The target was a DUF4315 family protein from Bacillota, with this sequence: MRKPKETKLDNLKADLIRAKEKASEWQARVRDIERQITEQENLEIIQAVRGMISAPEDLRAVLDMIRAANAPSTTNSGKEN

We started from a 79-residue minibinder: SSNMSIADLFGILAKFIYKFAGGDPDAVSEVKNLMKKKAPDDPEALKLLLQILIKYIPKFKQVYERLEKIADAEEKKNQ

A model of the two together, with the target as the first chain:
Amino acid sequence: MRKPKETKLDNLKADLIRAKEKASEWQARVRDIERQITEQENLEIIQAVRGMISAPEDLRAVLDMIRAANAPSTTNSGKEN
Amino acid sequence: SSNMSIADLFGILAKFIYKFAGGDPDAVSEVKNLMKKKAPDDPEALKLLLQILIKYIPKFKQVYERLEKIADAEEKKNQ
Repeated sequence: MRKPKETKLDNLKADLIRAKEKASEWQARVRDIERQITEQENLEIIQAVRGMISAPEDLRAVLDMIRAANAPSTTNSGKEN
Repeated sequence: SSNMSIADLFGILAKFIYKFAGGDPDAVSEVKNLMKKKAPDDPEALKLLLQILIKYIPKFKQVYERLEKIADAEEKKNQ
């Protein structure tokens, strides 16, 4: 006996699979757009820093000073004067 | 080997805050208040300014590691 037509349950299962696939596609698109936004924002900040600090050795020194100033208290250097 | 002082760095970071968060009056007020309380060559002033920077421009923390990689690459060109 051939299967003459799909049941209502079979149609609902197919619709669910199709809907899940579409949702997954949209989720992937959202993640891609979020990555693009983040990259663009990062480039703007990087370009601004490089525009303010042109010499390569000065960039390293600035980053080292920021790291030292932002370091958690790993030593007793937290004392005030 | 750098000639960059704490005061120079303070000035650069303050300009950066004004560039990216200068439209926020709270950010501008916090920088102004800090400048009234602390001299720019005070290491504590730099720490407080960095806290303001991260508060109003949290993206800066995310790009810091990329800036380190750029600095490393620039230094290797001098070798």

The site lay along a mostly helical stretch of the target, from Thr38 to Ser73. Its middle was hydrophobic, with Ile45, Val49, Met52, Val62, Leu63, Met65 and Ile66, while polar and charged residues such as Glu41, Asn42, Asp58 and Arg60 lay around them.

Every structure and binding effect here was computed, and would need an experiment to confirm it. I'll call the best design at each point the template, and mutations always refer to the binder.

## Trial 1: Lys59→Tyr

The Lys59→Tyr variant was predicted to engage the target less strongly than the template, our starting design. Neither could be placed reliably on the target, so I can't say what the aromatic ring did at this position in helix 4.

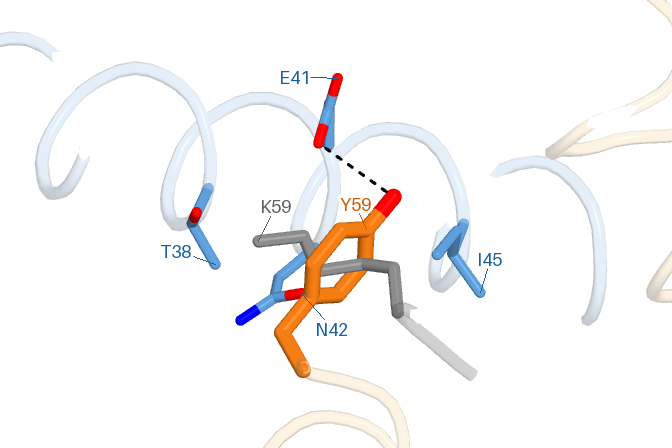
Lys59→Tyr, with the old side chain in gray, the new one in orange, and target residues Thr38, Glu41, Asn42 and Ile45 in blue. Here and below, any dashes link polar atoms that lie close in one sampled model; the text goes by what most predictions agree on, which may be fewer bonds.

## Trial 2: Ser2→Glu

Ser2→Glu was expected to make the binder less potent than the template. It added a negative charge to the N-terminal loop, but with the binding geometry unsettled, no contact could account for the loss.

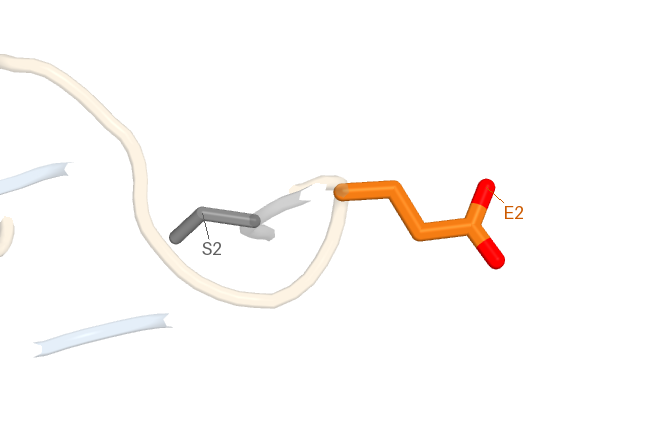
Ser2→Glu, with the old binder laid onto the new pose and no target residue close enough to draw.

## Trial 3: Ala71→Lys

Next came Ala71→Lys, which gave a looser predicted binder than the template. A methyl group in helix 4 became a long, charged side chain, and the partners of each remained uncertain.

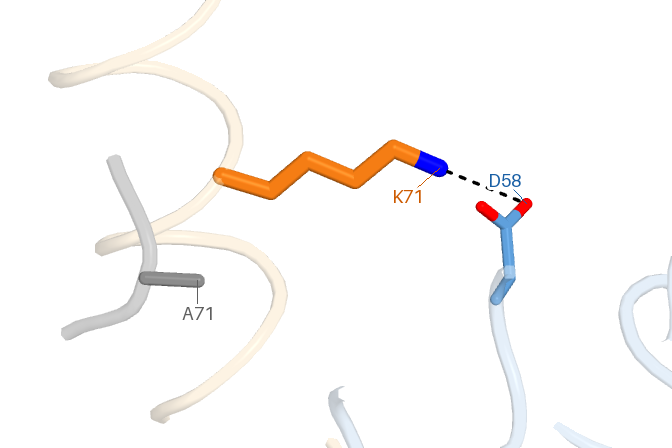
Ala71→Lys and target Asp58, with the old binder laid onto the new pose.

## Trial 4: Arg66→Phe

With Arg66→Phe, the modelled binder held the target less strongly than the template did. Phenylalanine cannot form arginine's salt bridges, although neither complex was dependable enough to show whether that mattered here in helix 4.

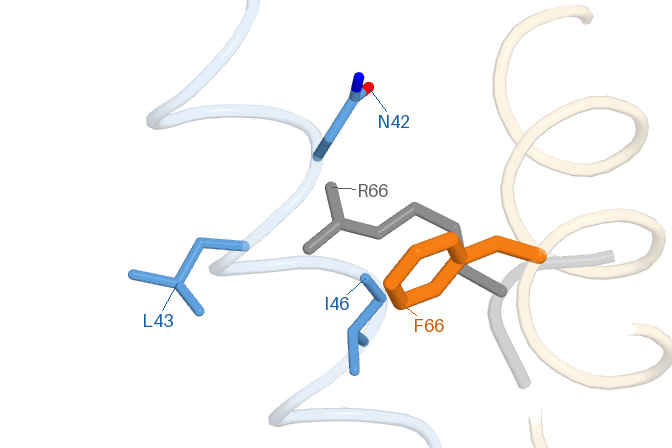
Arg66→Phe with target Asn42, Leu43 and Ile46.

## Trial 5: Phe60→Ala

Phe60→Ala lowered predicted potency relative to the template. Removing the ring may have cost helix 4 useful hydrophobic packing, but that was an inference from chemistry, since neither version had a trustworthy placement.

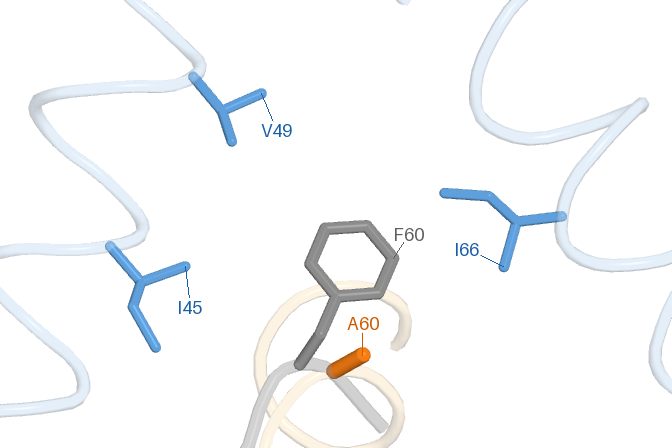
Phe60→Ala with target Ile45, Val49 and Ile66.

## Trial 6: Ser5→Phe

Here the mutation was Ser5→Phe, and the binder was computed to be about as tight as the template. Adding a large ring to the N-terminal loop left the pose unresolved, and serine stayed.

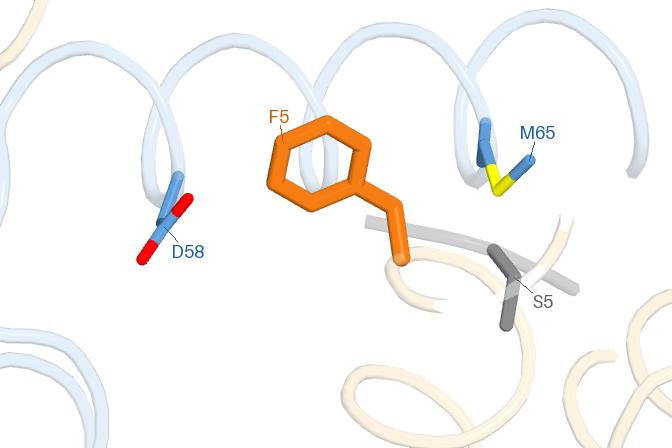
Ser5→Phe with target Asp58 and Met65.

## Trial 7: Lys59→Ala

The Lys59→Ala variant was predicted to engage the target more weakly than the template. Its contacts were uncertain too, but the result suggested that simply removing lysine's charge and length was no help.

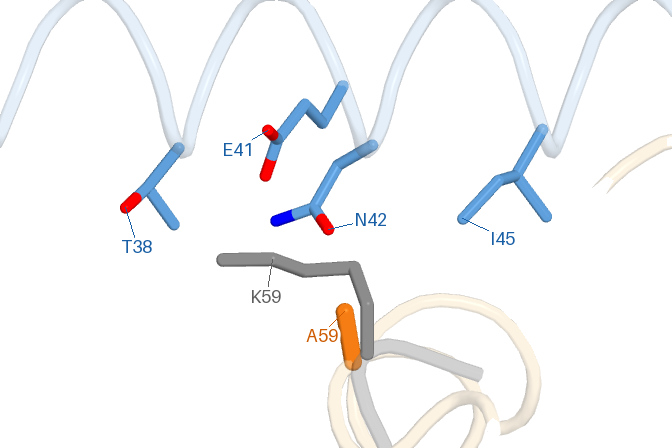
Lys59→Ala with target Thr38, Glu41, Asn42 and Ile45.

## Trial 8: Ile12→Leu

Ile12→Leu left expected potency about level with the template's. This swap in helix 1 moved a branch point while preserving size and hydrophobicity. No clear binding mode emerged, and isoleucine remained.

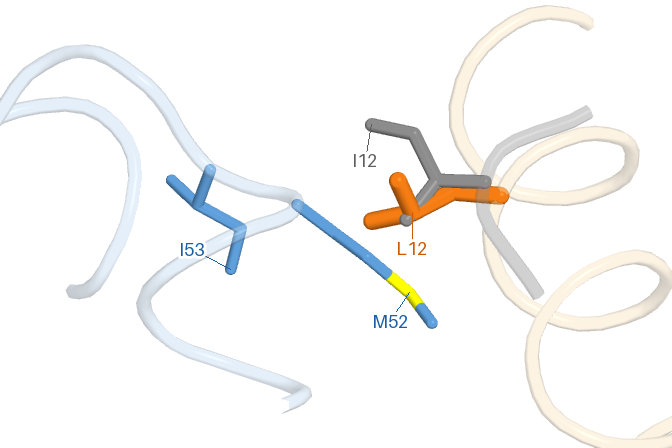
Ile12→Leu with target Met52 and Ile53.

## Trial 9: Leu67→Ile

For Leu67→Ile, the prediction was a looser binder than the template. Isoleucine branches near the backbone and may have suited helix 4 less well, though there were no reliable contacts to compare.

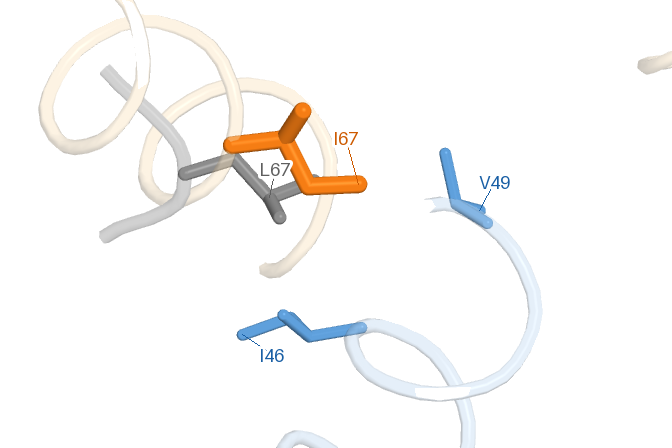
Leu67→Ile and target Ile46 and Val49, with the old binder laid onto the new pose.

## Trial 10: Lys59→Asn

The Lys59→Asn variant was predicted to engage the target far more strongly than the template. With lysine the binder's placement had been uncertain. Now it had a defined pose, in which Asn59 formed a hydrogen bond to target Asn42.

Recall that tyrosine and alanine also removed the charge, yet fared worse than lysine. The likely advantage was therefore asparagine's short amide, which could donate and accept hydrogen bonds at a suitable distance from this polar patch. This variant became the template.

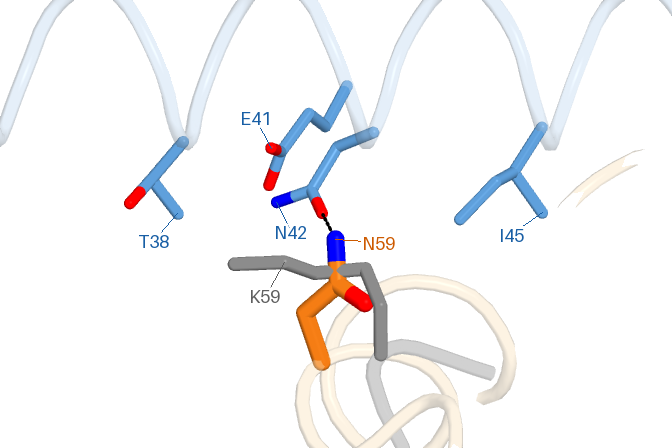
Lys59→Asn with target Thr38, Glu41, Asn42 and Ile45.

## Trial 11: Leu9→Val

Leu9→Val was expected to make the binder more potent than the new template. Like leucine, valine in helix 1 rested against target Val62 and Met65, so the differences lay elsewhere. Binder Met4, Leu13 and Leu50 gained packing against target Ala61, Ile66 and Asn70, respectively, while binder Ile6 lost target Met65 and binder Leu67 lost target Ile46.

Perhaps the smaller side chain let the surrounding surface settle closer. Val9 joined Asn59 in the template.

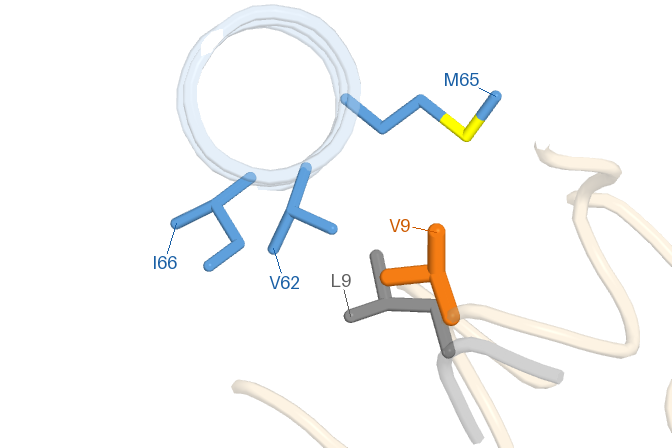
Leu9→Val with target Val62, Met65 and Ile66.

## Trial 12: Phe16→Leu

This trial evaluated Phe16→Leu, and the modelled binder was tighter than the template. In helix 1, phenylalanine had lain against target Ile45, Val49 and Met52, whereas leucine kept only Val49 and Met52. Meanwhile binder Lys47 gained hydrogen bonds to the backbone of target Ala69 and Ala71.

A smaller hydrophobic residue may again have improved the overall fit, despite touching less of the target itself. Leu16 was carried forward.

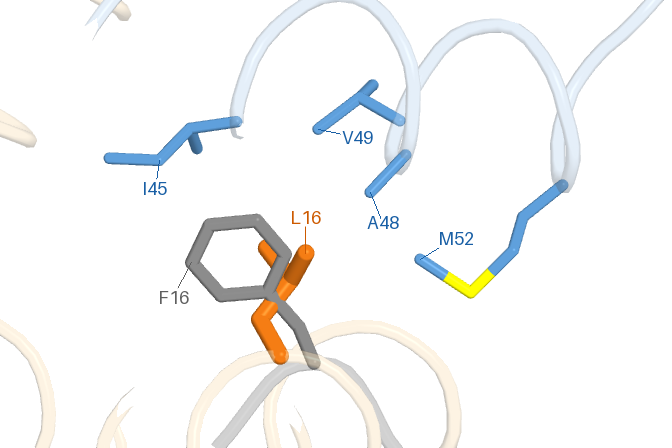
Phe16→Leu with target Ile45, Ala48, Val49 and Met52.

## Trial 13: Ser5→Asn

The Ser5→Asn variant was computed to engage the target about as strongly as the template. Either side chain only grazed target Met65. Binder Leu46 picked up packing against that methionine, while binder Met4 lost target Ala61. As with phenylalanine earlier, position 5 seemed tolerant, and serine stayed.

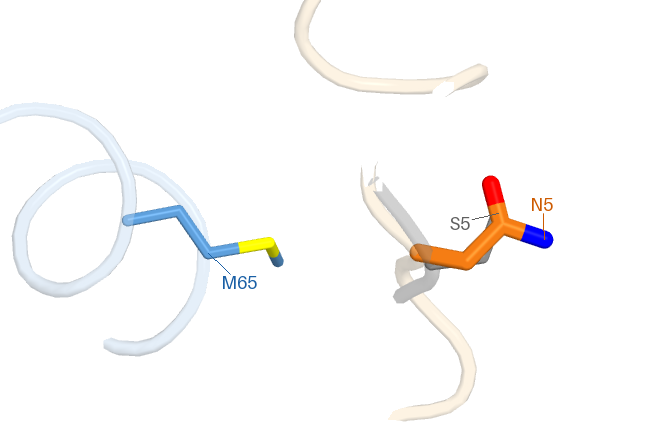
Ser5→Asn with target Met65.

## Trial 14: Ser1→His

Ser1→His left the binder, by prediction, about as potent as the template. At the tip of the chain, serine and histidine alike merely brushed target Glu57, probably too lightly to matter. The template was unchanged.

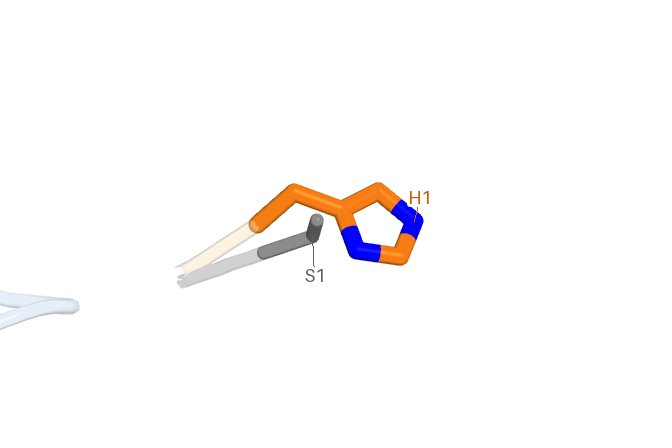
Ser1→His, with no target residue near enough to draw.

## Trial 15: Lys47→Val

Then came Lys47→Val, giving a binder expected to be about as tight as the template. From helix 3, lysine had hydrogen bonded to the backbone of target Ala69 and Ala71, whereas valine simply sat against Ala69.

Either packing compensated, or those bonds were worth little, which cautioned against crediting them for the gain from Phe16→Leu. Lysine was retained.

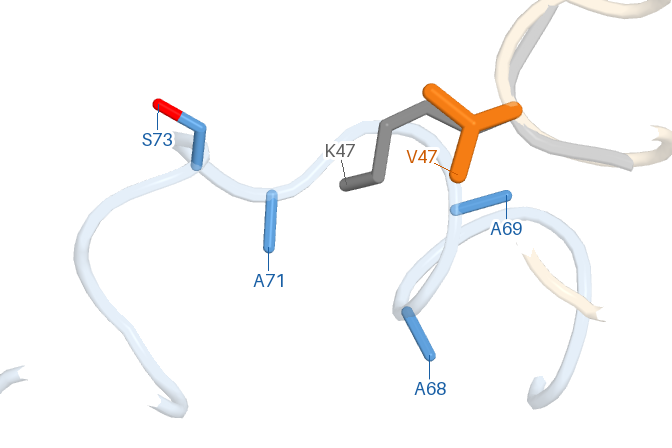
Lys47→Val with target Ala68, Ala69, Ala71 and Ser73.

## Trial 16: Lys19→Glu

With Lys19→Glu, predicted engagement roughly matched the template's. Lysine in helix 1 had leaned on target Ala48, which glutamate scarcely reached. Neither that packing nor the sign of the charge appeared important, and the template stood.

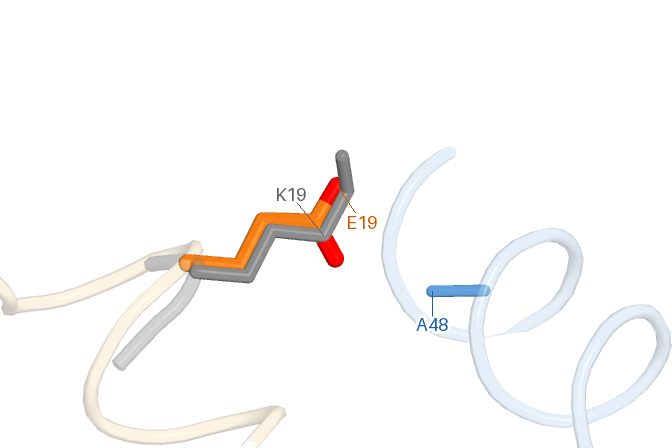
Lys19→Glu with target Ala48.

## Trial 17: Tyr64→Gln

Tyr64→Gln kept computed potency near that of the template. Tyrosine in helix 4 had nestled against target Leu63 and Ile66 and hydrogen bonded to the Leu63 backbone. Glutamine made only glancing contact with those residues and with target Arg67 and Asn70. Binder Lys47 also lost its bonds to the target backbone.

However, binder Glu68 no longer sat close to target Asp64, and relief of that repulsion may have offset the losses. Tyrosine stayed.

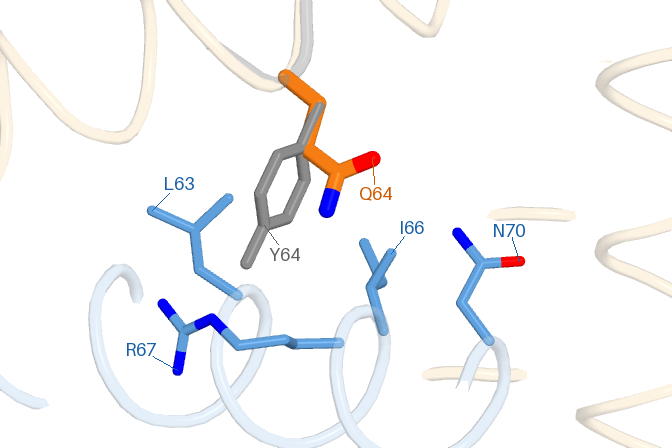
Tyr64→Gln with target Leu63, Ile66, Arg67 and Asn70.

## Trial 18: Val9→Glu

Here we had Val9→Glu, and the predicted binder was looser than the template. Glutamate kept valine's contact with target Met65 but lost Val62. Binder Ser2 lost its packing against target Glu57, and binder Lys47 its bonds to the target backbone.

A new backbone hydrogen bond from binder Asn3 to target Asp58, and packing of binder Leu46 against target Met65, apparently fell short of compensating. Placing a charge against a hydrophobic patch was the likely cost, and valine remained.

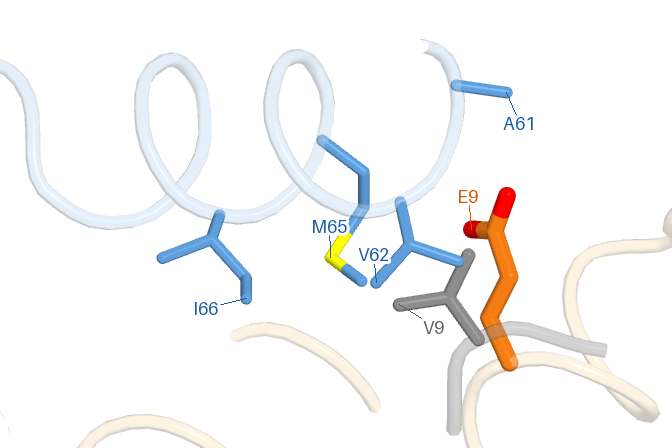
Val9→Glu with target Ala61, Val62, Met65 and Ile66.

## The design and its interface

The best design overall carried Leu9→Val + Phe16→Leu + Lys59→Asn. It was predicted to bind far better than the start, with a confidently modelled interface.

Its sequence was: SSNMSIADVFGILAKLIYKFAGGDPDAVSEVKNLMKKKAPDDPEALKLLLQILIKYIPNFKQVYERLEKIADAEEKKNQ

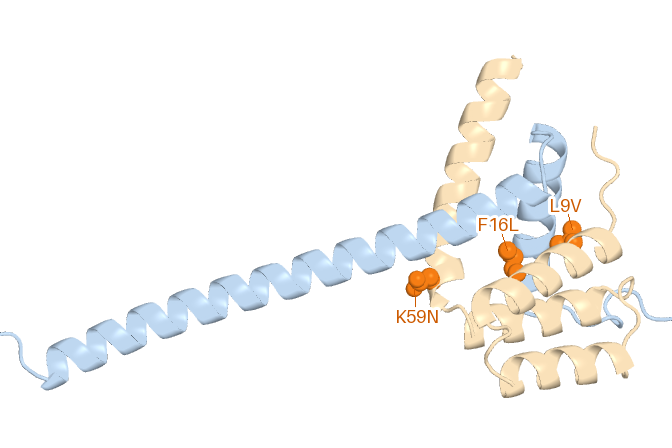
The whole final complex, with the target in pale blue, the binder in pale orange, and the side chains from Leu9→Val + Phe16→Leu + Lys59→Asn as orange spheres.

So what did this target want? Above all, the predictions favored a short amide at binder position 59, which in the final model hydrogen bonded to target Glu41 and Asn42. In helix 1 they favored modestly sized hydrophobic residues: Val9 against target Val62 and Met65, and Leu16 against target Val49 and Met52.

They also favored keeping several original residues, whose final contacts suggested why. Binder Phe60 met target Ile66, binder Leu67 met target Ile46, Val49 and Leu63, and the binder's small Ala71 met target Leu59. Binder Arg66 formed a salt bridge with target Glu39, and binder Ser2 hydrogen bonded to target Asp58, in an acidic spot likely to repel glutamate. Binder Glu68, Asp72, Glu74 and Glu75 paired with target arginines, though no trial tested them.

Binder positions 1, 5, 12, 19, 47 and 64 tolerated the mutations tried. The predictions argued against lysine, tyrosine or alanine at 59, extra bulk at 9 or 16, and negative charge at 2 or 9, as well as alanine at 60, phenylalanine at 66, isoleucine at 67 and lysine at 71.